# Fitting a minibinder to a flavin reductase-like protein

A surface that mixes acidic side chains, exposed backbone and nonpolar patches poses a chemical problem: a binder must cover the greasy parts without stranding polar groups away from water or a partner. Such a site, on a flavin reductase-like domain-containing protein from Actinomycetes, was the target of a 76-residue minibinder. All structures and binding outcomes here were computed, and none was tested by experiment.

Target sequence: MDITALDPALAYKVLVGAVQPRPIAWVSTAAPDGTANLAPFSFFTVASREPATVLVSIGPKADGGVKDTLANVRATGDFVVNIASFDHHLAVSTSAATVAPEIDEFELAELTRVDSDVVRAPRVAEARLSIECRLFEEHQIGTDTVVYGTVLRVHAAEGVLDDTLRVDNDVLNPLGRLAGPWFAGPLTAIPEGWQAESTVTRG

Starting binder: NIVKEFLIALEYILEKLKDESDEFSEEIKELIREFMEELRKAGGNSSKEEREKYREKFVRIKVLFAEVLGDFDDYF

Here is the predicted structure of the unmutated complex.
């Protein structure tokens, strides 16, 4: 299939179906006046080890306008990536797809704001992991803007990190994104080298 | 006031669908109007369980709305 010969909407459909499951950045921001915003994004990954950097690609609104998340990041230079767990799926969907400009996503999803340590953007209290980020750079690629955030603080709920700073996958159980109106989860972690259970007959 | 937030969001969706007249779009508009009426009757007296059902209905409407407009941004 020649992806470059497809209508853009069809090319996008194929792309997001091929690149899955995707991690979700549940991004909270604040406007300069303090108004909080919350929305999920699934074009999200680690961008660099040193400095610790994540990226989130933010598309336009349906009408071509700038999403509130990107506007706030540009205005304040910071944001928080909250990691949604499987049990947050309804809240993620509720906070997504901003259809009215004045909607308070925290109120709509019944989520609690908590102050961050070093950035203006609030955290989602219910998230088991939150990452305070400072805007490092943005890079426009056609319709989308890739935002790079330097990681300054990580907040983890009790039991999420062990003594070696390894994430307990069962406790975090991050929600994954699939193409269309689908999520992946709950996750079952398998170790590297895992084999399906085999029947071994022993005399 | 979560009910007011839902009503604002639903009115916005209904306005965006005003020029869509096919059978599917008309069914979605009817669902929206019925849900708005339910919300107006509830006012500020909803239980936690009722509010969760409102969020479920709202999310379902958003999915259907995205299908009408072919708007892949709702798939974040």
């Amino acid at each position: 299939m020649d992806i470059t010969a497809l209508d853009p909407a069809l090319a996008y459909k194929v792309l997001v179906g091929a690149v899955q499951p995707r991690p979700i950045a549940w991004v909270s921001t604040a406007a300069p006046d303090g108004t909080a915003n919350l929305a999920p994004f699934s074009f999200f990954t680690v961008a660099s080890r040193e400095p610790a950097t994540v990226l989130v690609s933010i598309g336009p609104k349906a009408d071509g306008g700038v999403k509130d998340t990107l506007a706030n990041v540009r205005a304040t230079g910071d944001f928080v990536v909250n990691i949604a767990s499987f049990d947050h799926h309804l809240a993620v969907s509720t906070s997504a797809a901003t259809v009215a400009p004045e909607i308070d996503e925290f109120e709509l999803a019944e989520l609690t704001r908590v102050d961050s340590d070093v950035v203006r953007a609030p955290r989602v209290a219910e998230a088991r992991l939150s990452i305070e980020c400072r805007l490092f750079e943005e890079h426009q690629i056609g319709t989308d803007t890739v935002v790079y955030g330097t990681v300054l603080r990580v907040h983890a709920a009790e039991g999420v990190l062990d003594d070696t700073l390894r994430v307990d996958n069962d406790v975090l159980n991050p929600l994954g994104r699939l193409a269309g109106p689908w999520f992946a989860g709950p996750l079952t972690a398998i170790p590297e080298g895992w084999q399906a259970e085999s029947t071994v007959t022993r005399g | 006031n979560i009910v007011k937030e839902f009503l604002i969001a639903l009115e916005y969706i209904l306005e965006k669908l005003k020029d869509e007249s096919d059978e599917f779009s008309e069914e979605i508009k009817e669902l929206i109007r019925e849900f708005m009426e339910e919300l107006r009757k509830a006012g500020g007296n909803s239980s936690k369980e009722e509010r969760e059902k409102y969020r479920e209905k709202f999310v379902r409407i958003k999915v259907l709305f995205a299908e009408v407009l072919g708007d892949f941004d709702d798939y974040f």

Each variant was made from the best design so far, called the parent. Replacements always refer to the binder.

## The helices and the C-terminal tail

In the starting model, binder helices 1 and 3 met the target around L108 and E110, while the tail placed F76 among target I24, P40, F41, V92, A96, R177 and F183.

Predicted binding by the variant with A9→R, R51→L, D73→E and Y75→L trailed far behind the parent's. Binder A9 had rested against target I103, and binder R51 had formed a salt bridge with target E110. Crowding at the former site or lost charge pairing at the latter may have hurt, but the variant could not be placed reliably.

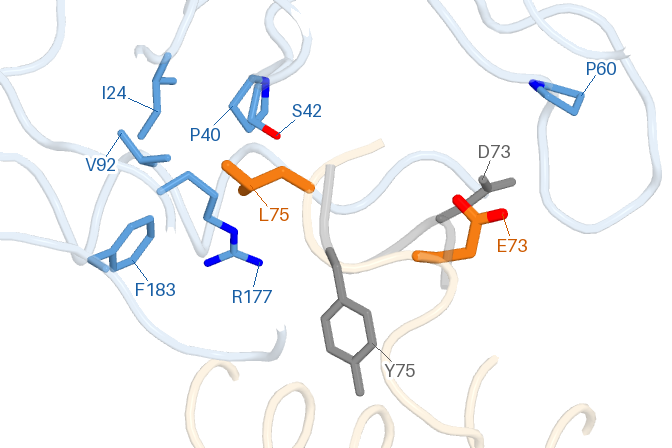
Y75→L and D73→E near target P40, R177 and F183, with old side chains gray, new ones orange and target residues blue. Here and below, any dashes link polar atoms that lie close in one sampled model; a bond that most other predictions lack is treated as absent in the text.

With I2→M and Y75→F, modelled binding stayed about level, and the parent was kept. Position 2 lost its backbone hydrogen bond to target E107 and its contact with target L108. Meanwhile, the new phenylalanine lay against target G180 and P181, whereas tyrosine had only grazed target R177.

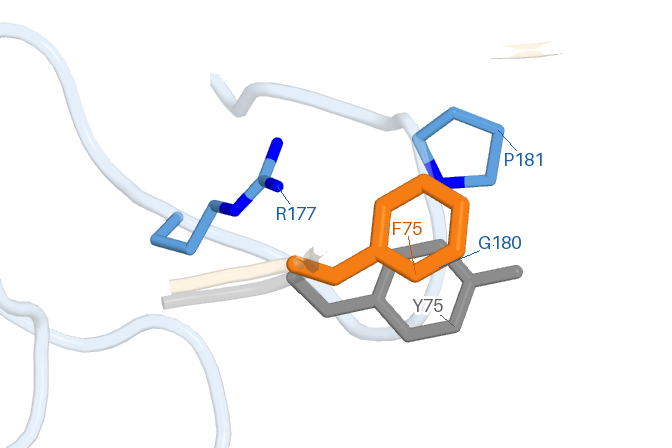
Y75→F beside target R177, G180 and P181.

One would expect the variant with R51→H, V59→L, K62→Y and F76→L to bind far more weakly than the parent. No trustworthy bound arrangement emerged. Binder K62 had donated hydrogen bonds to the backbone of target S93 and A96, which tyrosine might not reproduce, and leucine may have underfilled the pocket occupied by binder F76.

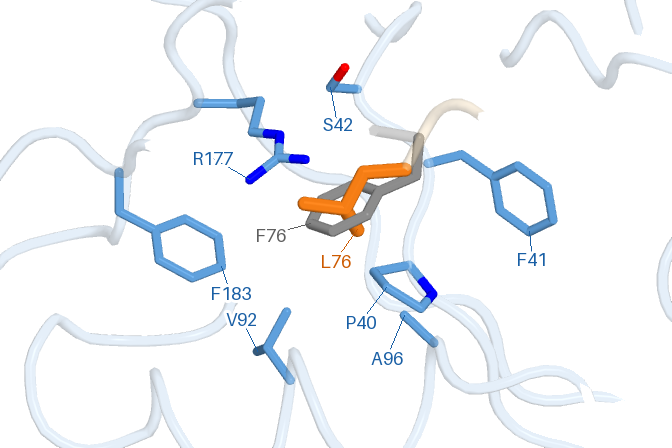
F76→L among target P40, F41, V92 and F183.

As for N1→G with D74→E, the binder was predicted to hold about as well as the parent, which stayed. Glycine lost the backbone hydrogen bond to target E107, while the longer glutamate reached target T98. Hydrogen bonds to the backbone of target D104 and V99 also disappeared, suggesting that neither was indispensable.

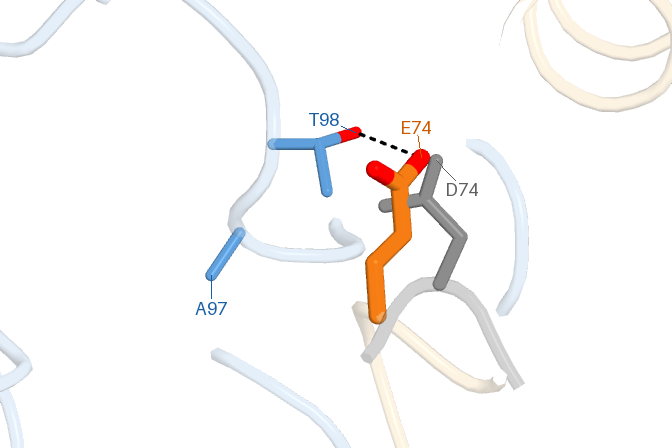
D74→E beside target A97 and T98.

The variant with E5→K, R55→E, D73→F and F76→Y behaved as a severely compromised binder in the prediction. Its placement was uncertain, but chemistry suggested possible causes. Glutamate at position 55 would repel target E110, formerly the arginine's salt-bridge partner, and tyrosine at 76 would bring a hydroxyl into a largely nonpolar pocket.

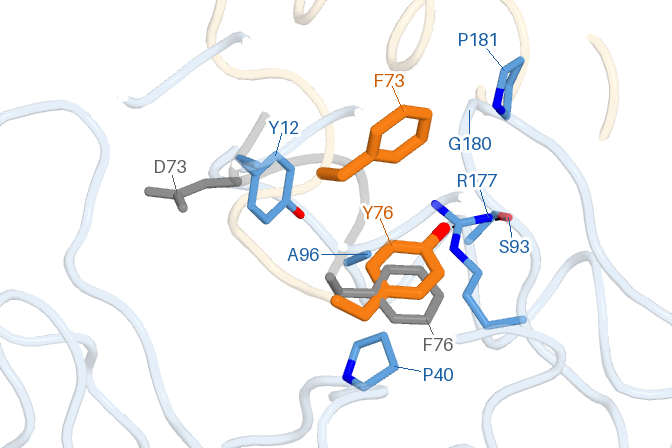
F76→Y and D73→F with target Y12, P40, A96 and R177.

## The acidic patch and its neighboring leucine

The variant with R55→L and D73→P was predicted to engage the target far less strongly than the parent. Binder R55 had lain against target L90, T94 and A109, hydrogen-bonded to the backbone of target L108 and paired with target E110. Leucine could supply neither polar interaction. Binder D73 had lacked a steady partner, although proline might have distorted the tail. No dependable structure distinguished these explanations.

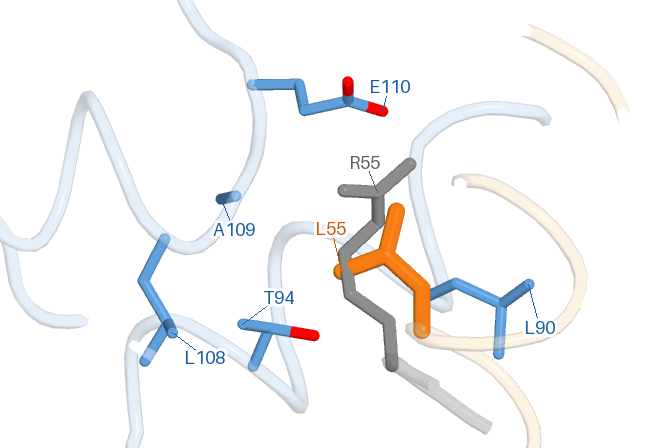
R55→L near target L90, T94, L108 and E110.

Computed binding with N1→D, E5→D, R51→T and D73→L fell short of the parent's. The aspartates lost hydrogen bonds to target E107 and the backbone of target D104, threonine scarcely reached target E110, and leucine found no steady partner. Making the binder more negative beside this acidic patch plausibly contributed.

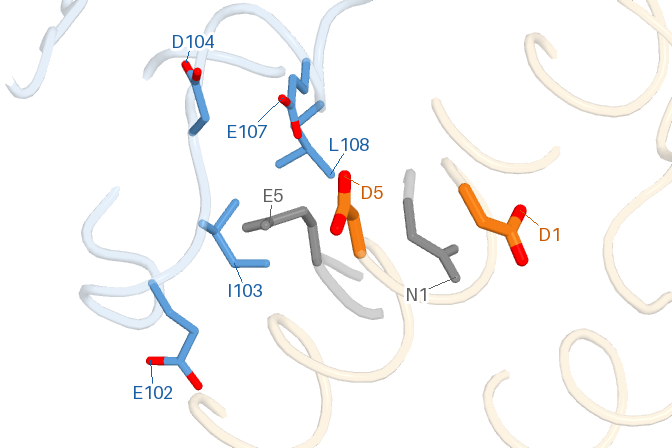
E5→D and N1→D near target I103, D104 and E107.

With I2→M, F6→L, D73→Y and Y75→F, predicted binding rose, and this variant became the parent. Binder M2 and L6 maintained packing against target L108, now joined by binder E5. In the tail, F75 settled against target A96 and binder D74 hydrogen-bonded to target Y12, although binder Y73 had no steady contact. Because I2→M and Y75→F together had been neutral, the gain probably required at least one of the other replacements.

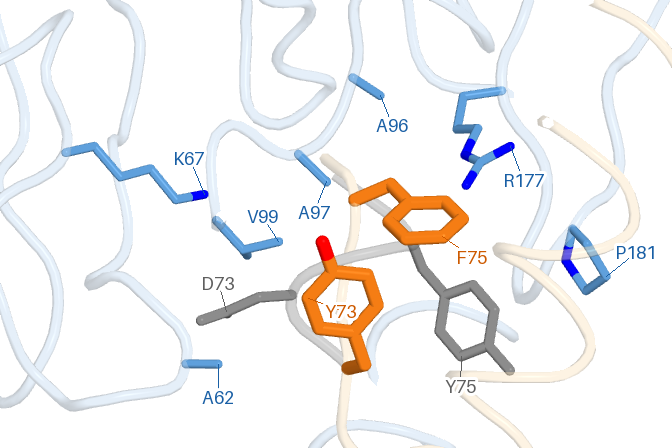
Y75→F and D73→Y with target A96, A97, R177 and P181.

The variant with N1→K, M2→H, E56→L and Y73→M would be expected to bind more weakly than this new parent. Histidine hydrogen-bonded to the backbone of target L108 but gave up methionine's packing there, and lysine lost the backbone bond to target E107. Position 56 still touched target L90, while binder D74 left target Y12. Any of the losses could have mattered.

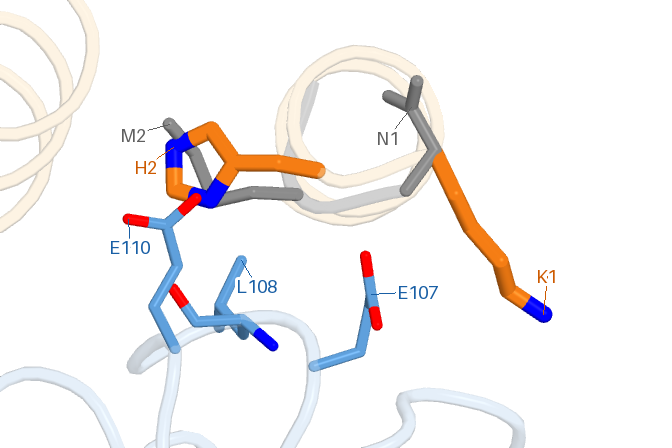
M2→H and N1→K beside target E107, L108 and E110.

For E5→D with D71→E, predicted binding was much like the parent's, and neither was retained. The shorter acid at position 5 exchanged its hydrogen bond to the backbone of target D104 for contact with target I103, apparently at little cost despite sitting near target E107. Position 71 had no steady partner before or after.

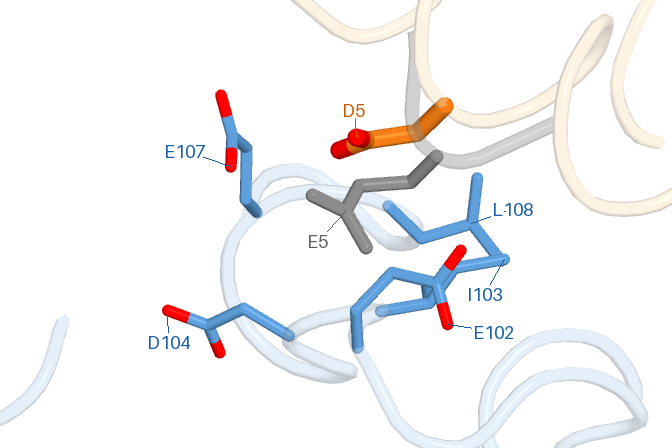
E5→D near target I103, D104 and E107.

## Helix 3 and the rim of the pocket

In the model, the variant with R51→H and F75→L behaved as a binder roughly equivalent to the parent, which was kept. Histidine replaced the salt bridge to target E110 with a hydrogen bond, and leucine lay against target A96 and T98. A new salt bridge between binder D74 and target R177 may have offset any loss.

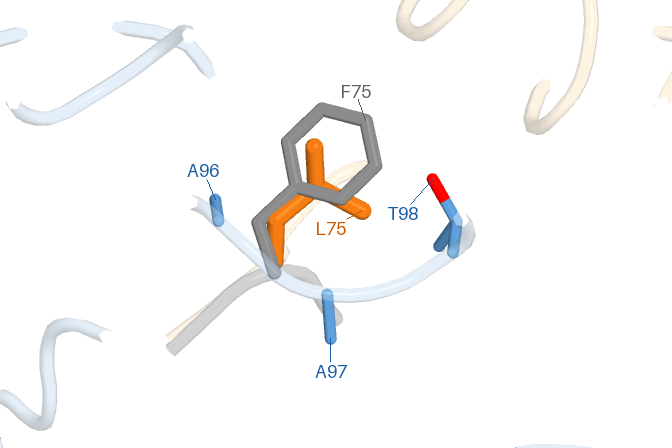
F75→L beside target A96, A97 and T98.

The variant with M2→I, K62→Y, Y73→L and F75→W was computed to engage the target less strongly than the parent. Binder K62 had hydrogen-bonded to the backbone of target S93, T94 and A96, whereas tyrosine bonded to that of target T98. A flexible ammonium group probably suited the clustered carbonyls better. Isoleucine also lost contact with target L108, and binder L73 and W75 took over from binder D74 at target Y12, so the cause remained ambiguous.

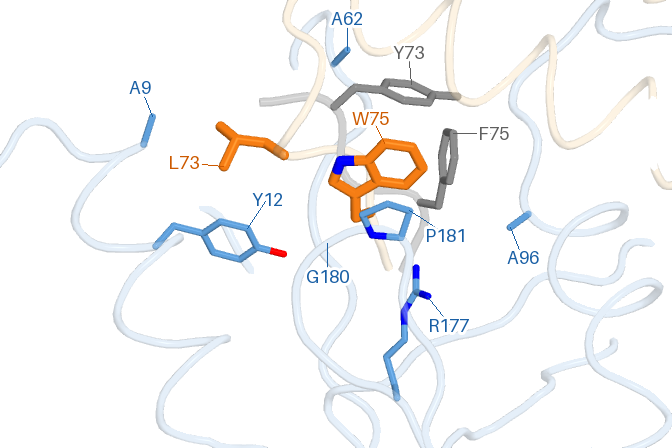
F75→W and Y73→L with target Y12, A96 and P181.

Predicted binding with R55→L and F76→W trailed that of the parent. Leucine kept contact with target L90 but lost target T94, A109 and the E110 salt bridge. Tryptophan preserved most of the pocket contacts, making the missing arginine the likelier cause, though neither replacement was tested alone.

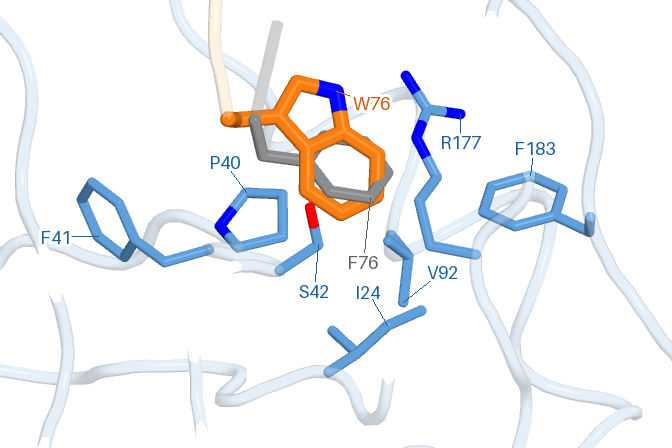
F76→W among target I24, P40, F41 and F183.

With M2→N and V59→L, modelled binding dropped sharply. Both new side chains kept their predecessors' neighbors, so their own contacts explained little. Elsewhere, binder F58 left target L108, and binder K62 lost its bond to the backbone of target T94. Polar asparagine may have suited target L108 poorly, or the larger leucine may have shifted helix 3.

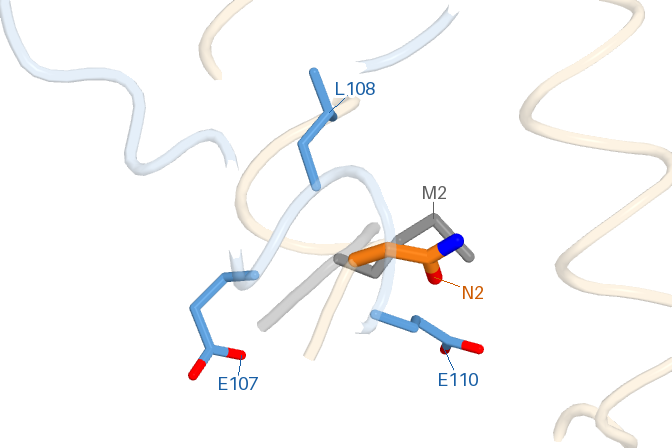
M2→N beside target E107, L108 and E110.

One would expect the variant with E52→K and D74→E to bind more tightly than the parent, and it was carried forward. Lysine still touched target L90 and may have complemented the acidic surface nearby. Glutamate stayed against target Y12 but lost the hydrogen bond, which passed to the backbone of binder F75 as its ring moved from target A96 to G180 and P181. D74→E had brought no gain in an earlier combination, so the lysine or the altered tail around the glutamate may have made the difference.

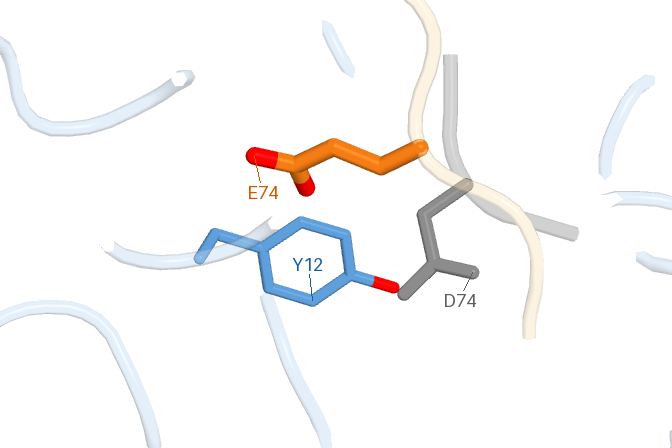
D74→E beside target Y12.

## The polar contacts along the helices

For E5→D, R51→Y, E56→Q and Y73→Q, the prediction was a far looser hold than the new parent's. Tyrosine at 51 only brushed target E110, and aspartate lost the bond to the backbone of target D104. Position 56 stayed on target L90, while position 73 moved from target T98 to target Y12. Binder F58 also left target L108, and a salt bridge from binder D71 to target K13 broke. Since E5→D had once been tolerated, losing the arginine was a plausible contributor.

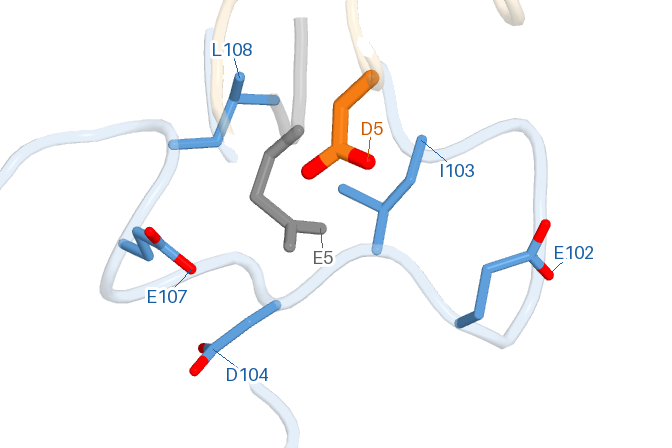
E5→D with target I103, D104 and L108.

The variant with N1→G and R55→L was predicted to engage the target much less strongly than the parent. Leucine still touched target L90 and T94 but lost target A109 and the E110 salt bridge. Glycine gave up the bond to target E107, and binder D71 again parted from target K13. The earlier tolerance of N1→G pointed toward the arginine as the main loss.

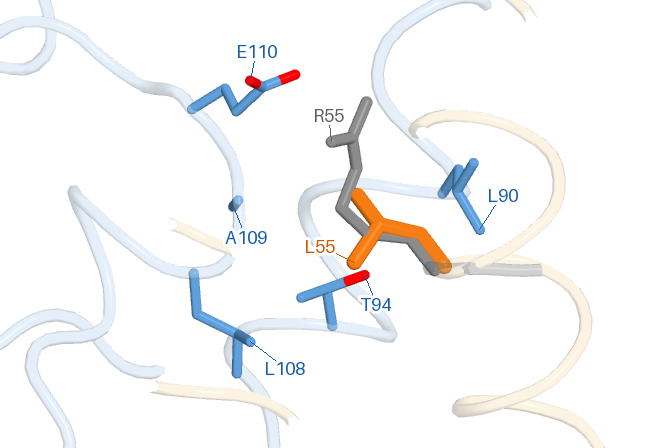
R55→L near target L90, T94, A109 and E110.

## What the interface asks of a binder

The best design carried I2→M, F6→L, E52→K, D73→Y, D74→E and Y75→F. It had a confidently modelled interface and was predicted to bind far better than the starting design.

Final binder: NMVKELLIALEYILEKLKDESDEFSEEIKELIREFMEELRKAGGNSSKEERKKYREKFVRIKVLFAEVLGDFYEFF

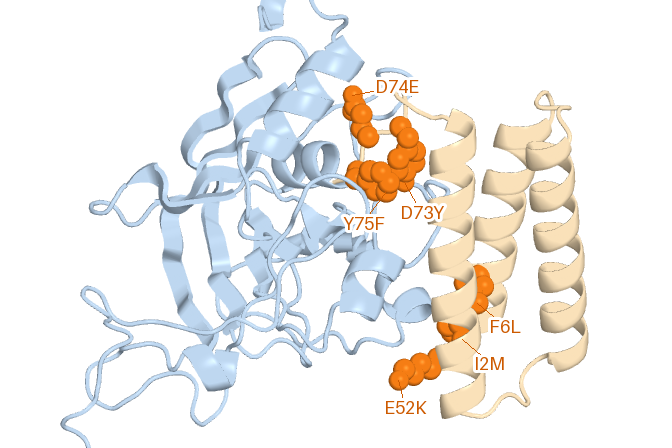
The final complex, with the target pale blue, the binder pale orange and side chains that differ from the start as orange spheres.

The predictions most consistently favored arginine at binder position 55, where its long chain could pack against target L90 and T94 while its charge met target E110. They also favored a polar partner for that glutamate at binder position 51, either arginine or histidine, and lysine at 62 facing the target backbone. The preferred nonpolar contacts were binder M2, L6 and F58 around target L108, a compact valine at binder position 59, and binder F76 in the pocket. The best combination added K52 and a tail with Y73, E74 and F75, although leucine at 75 also appeared acceptable.

The predictions disfavored variants with leucine or glutamate at binder position 55, leucine, threonine or tyrosine at 51, polar residues at 2, leucine at 59, tyrosine at 62, or any tested substitute for F76. Because replacements always came in groups, each of these preferences remained an inference.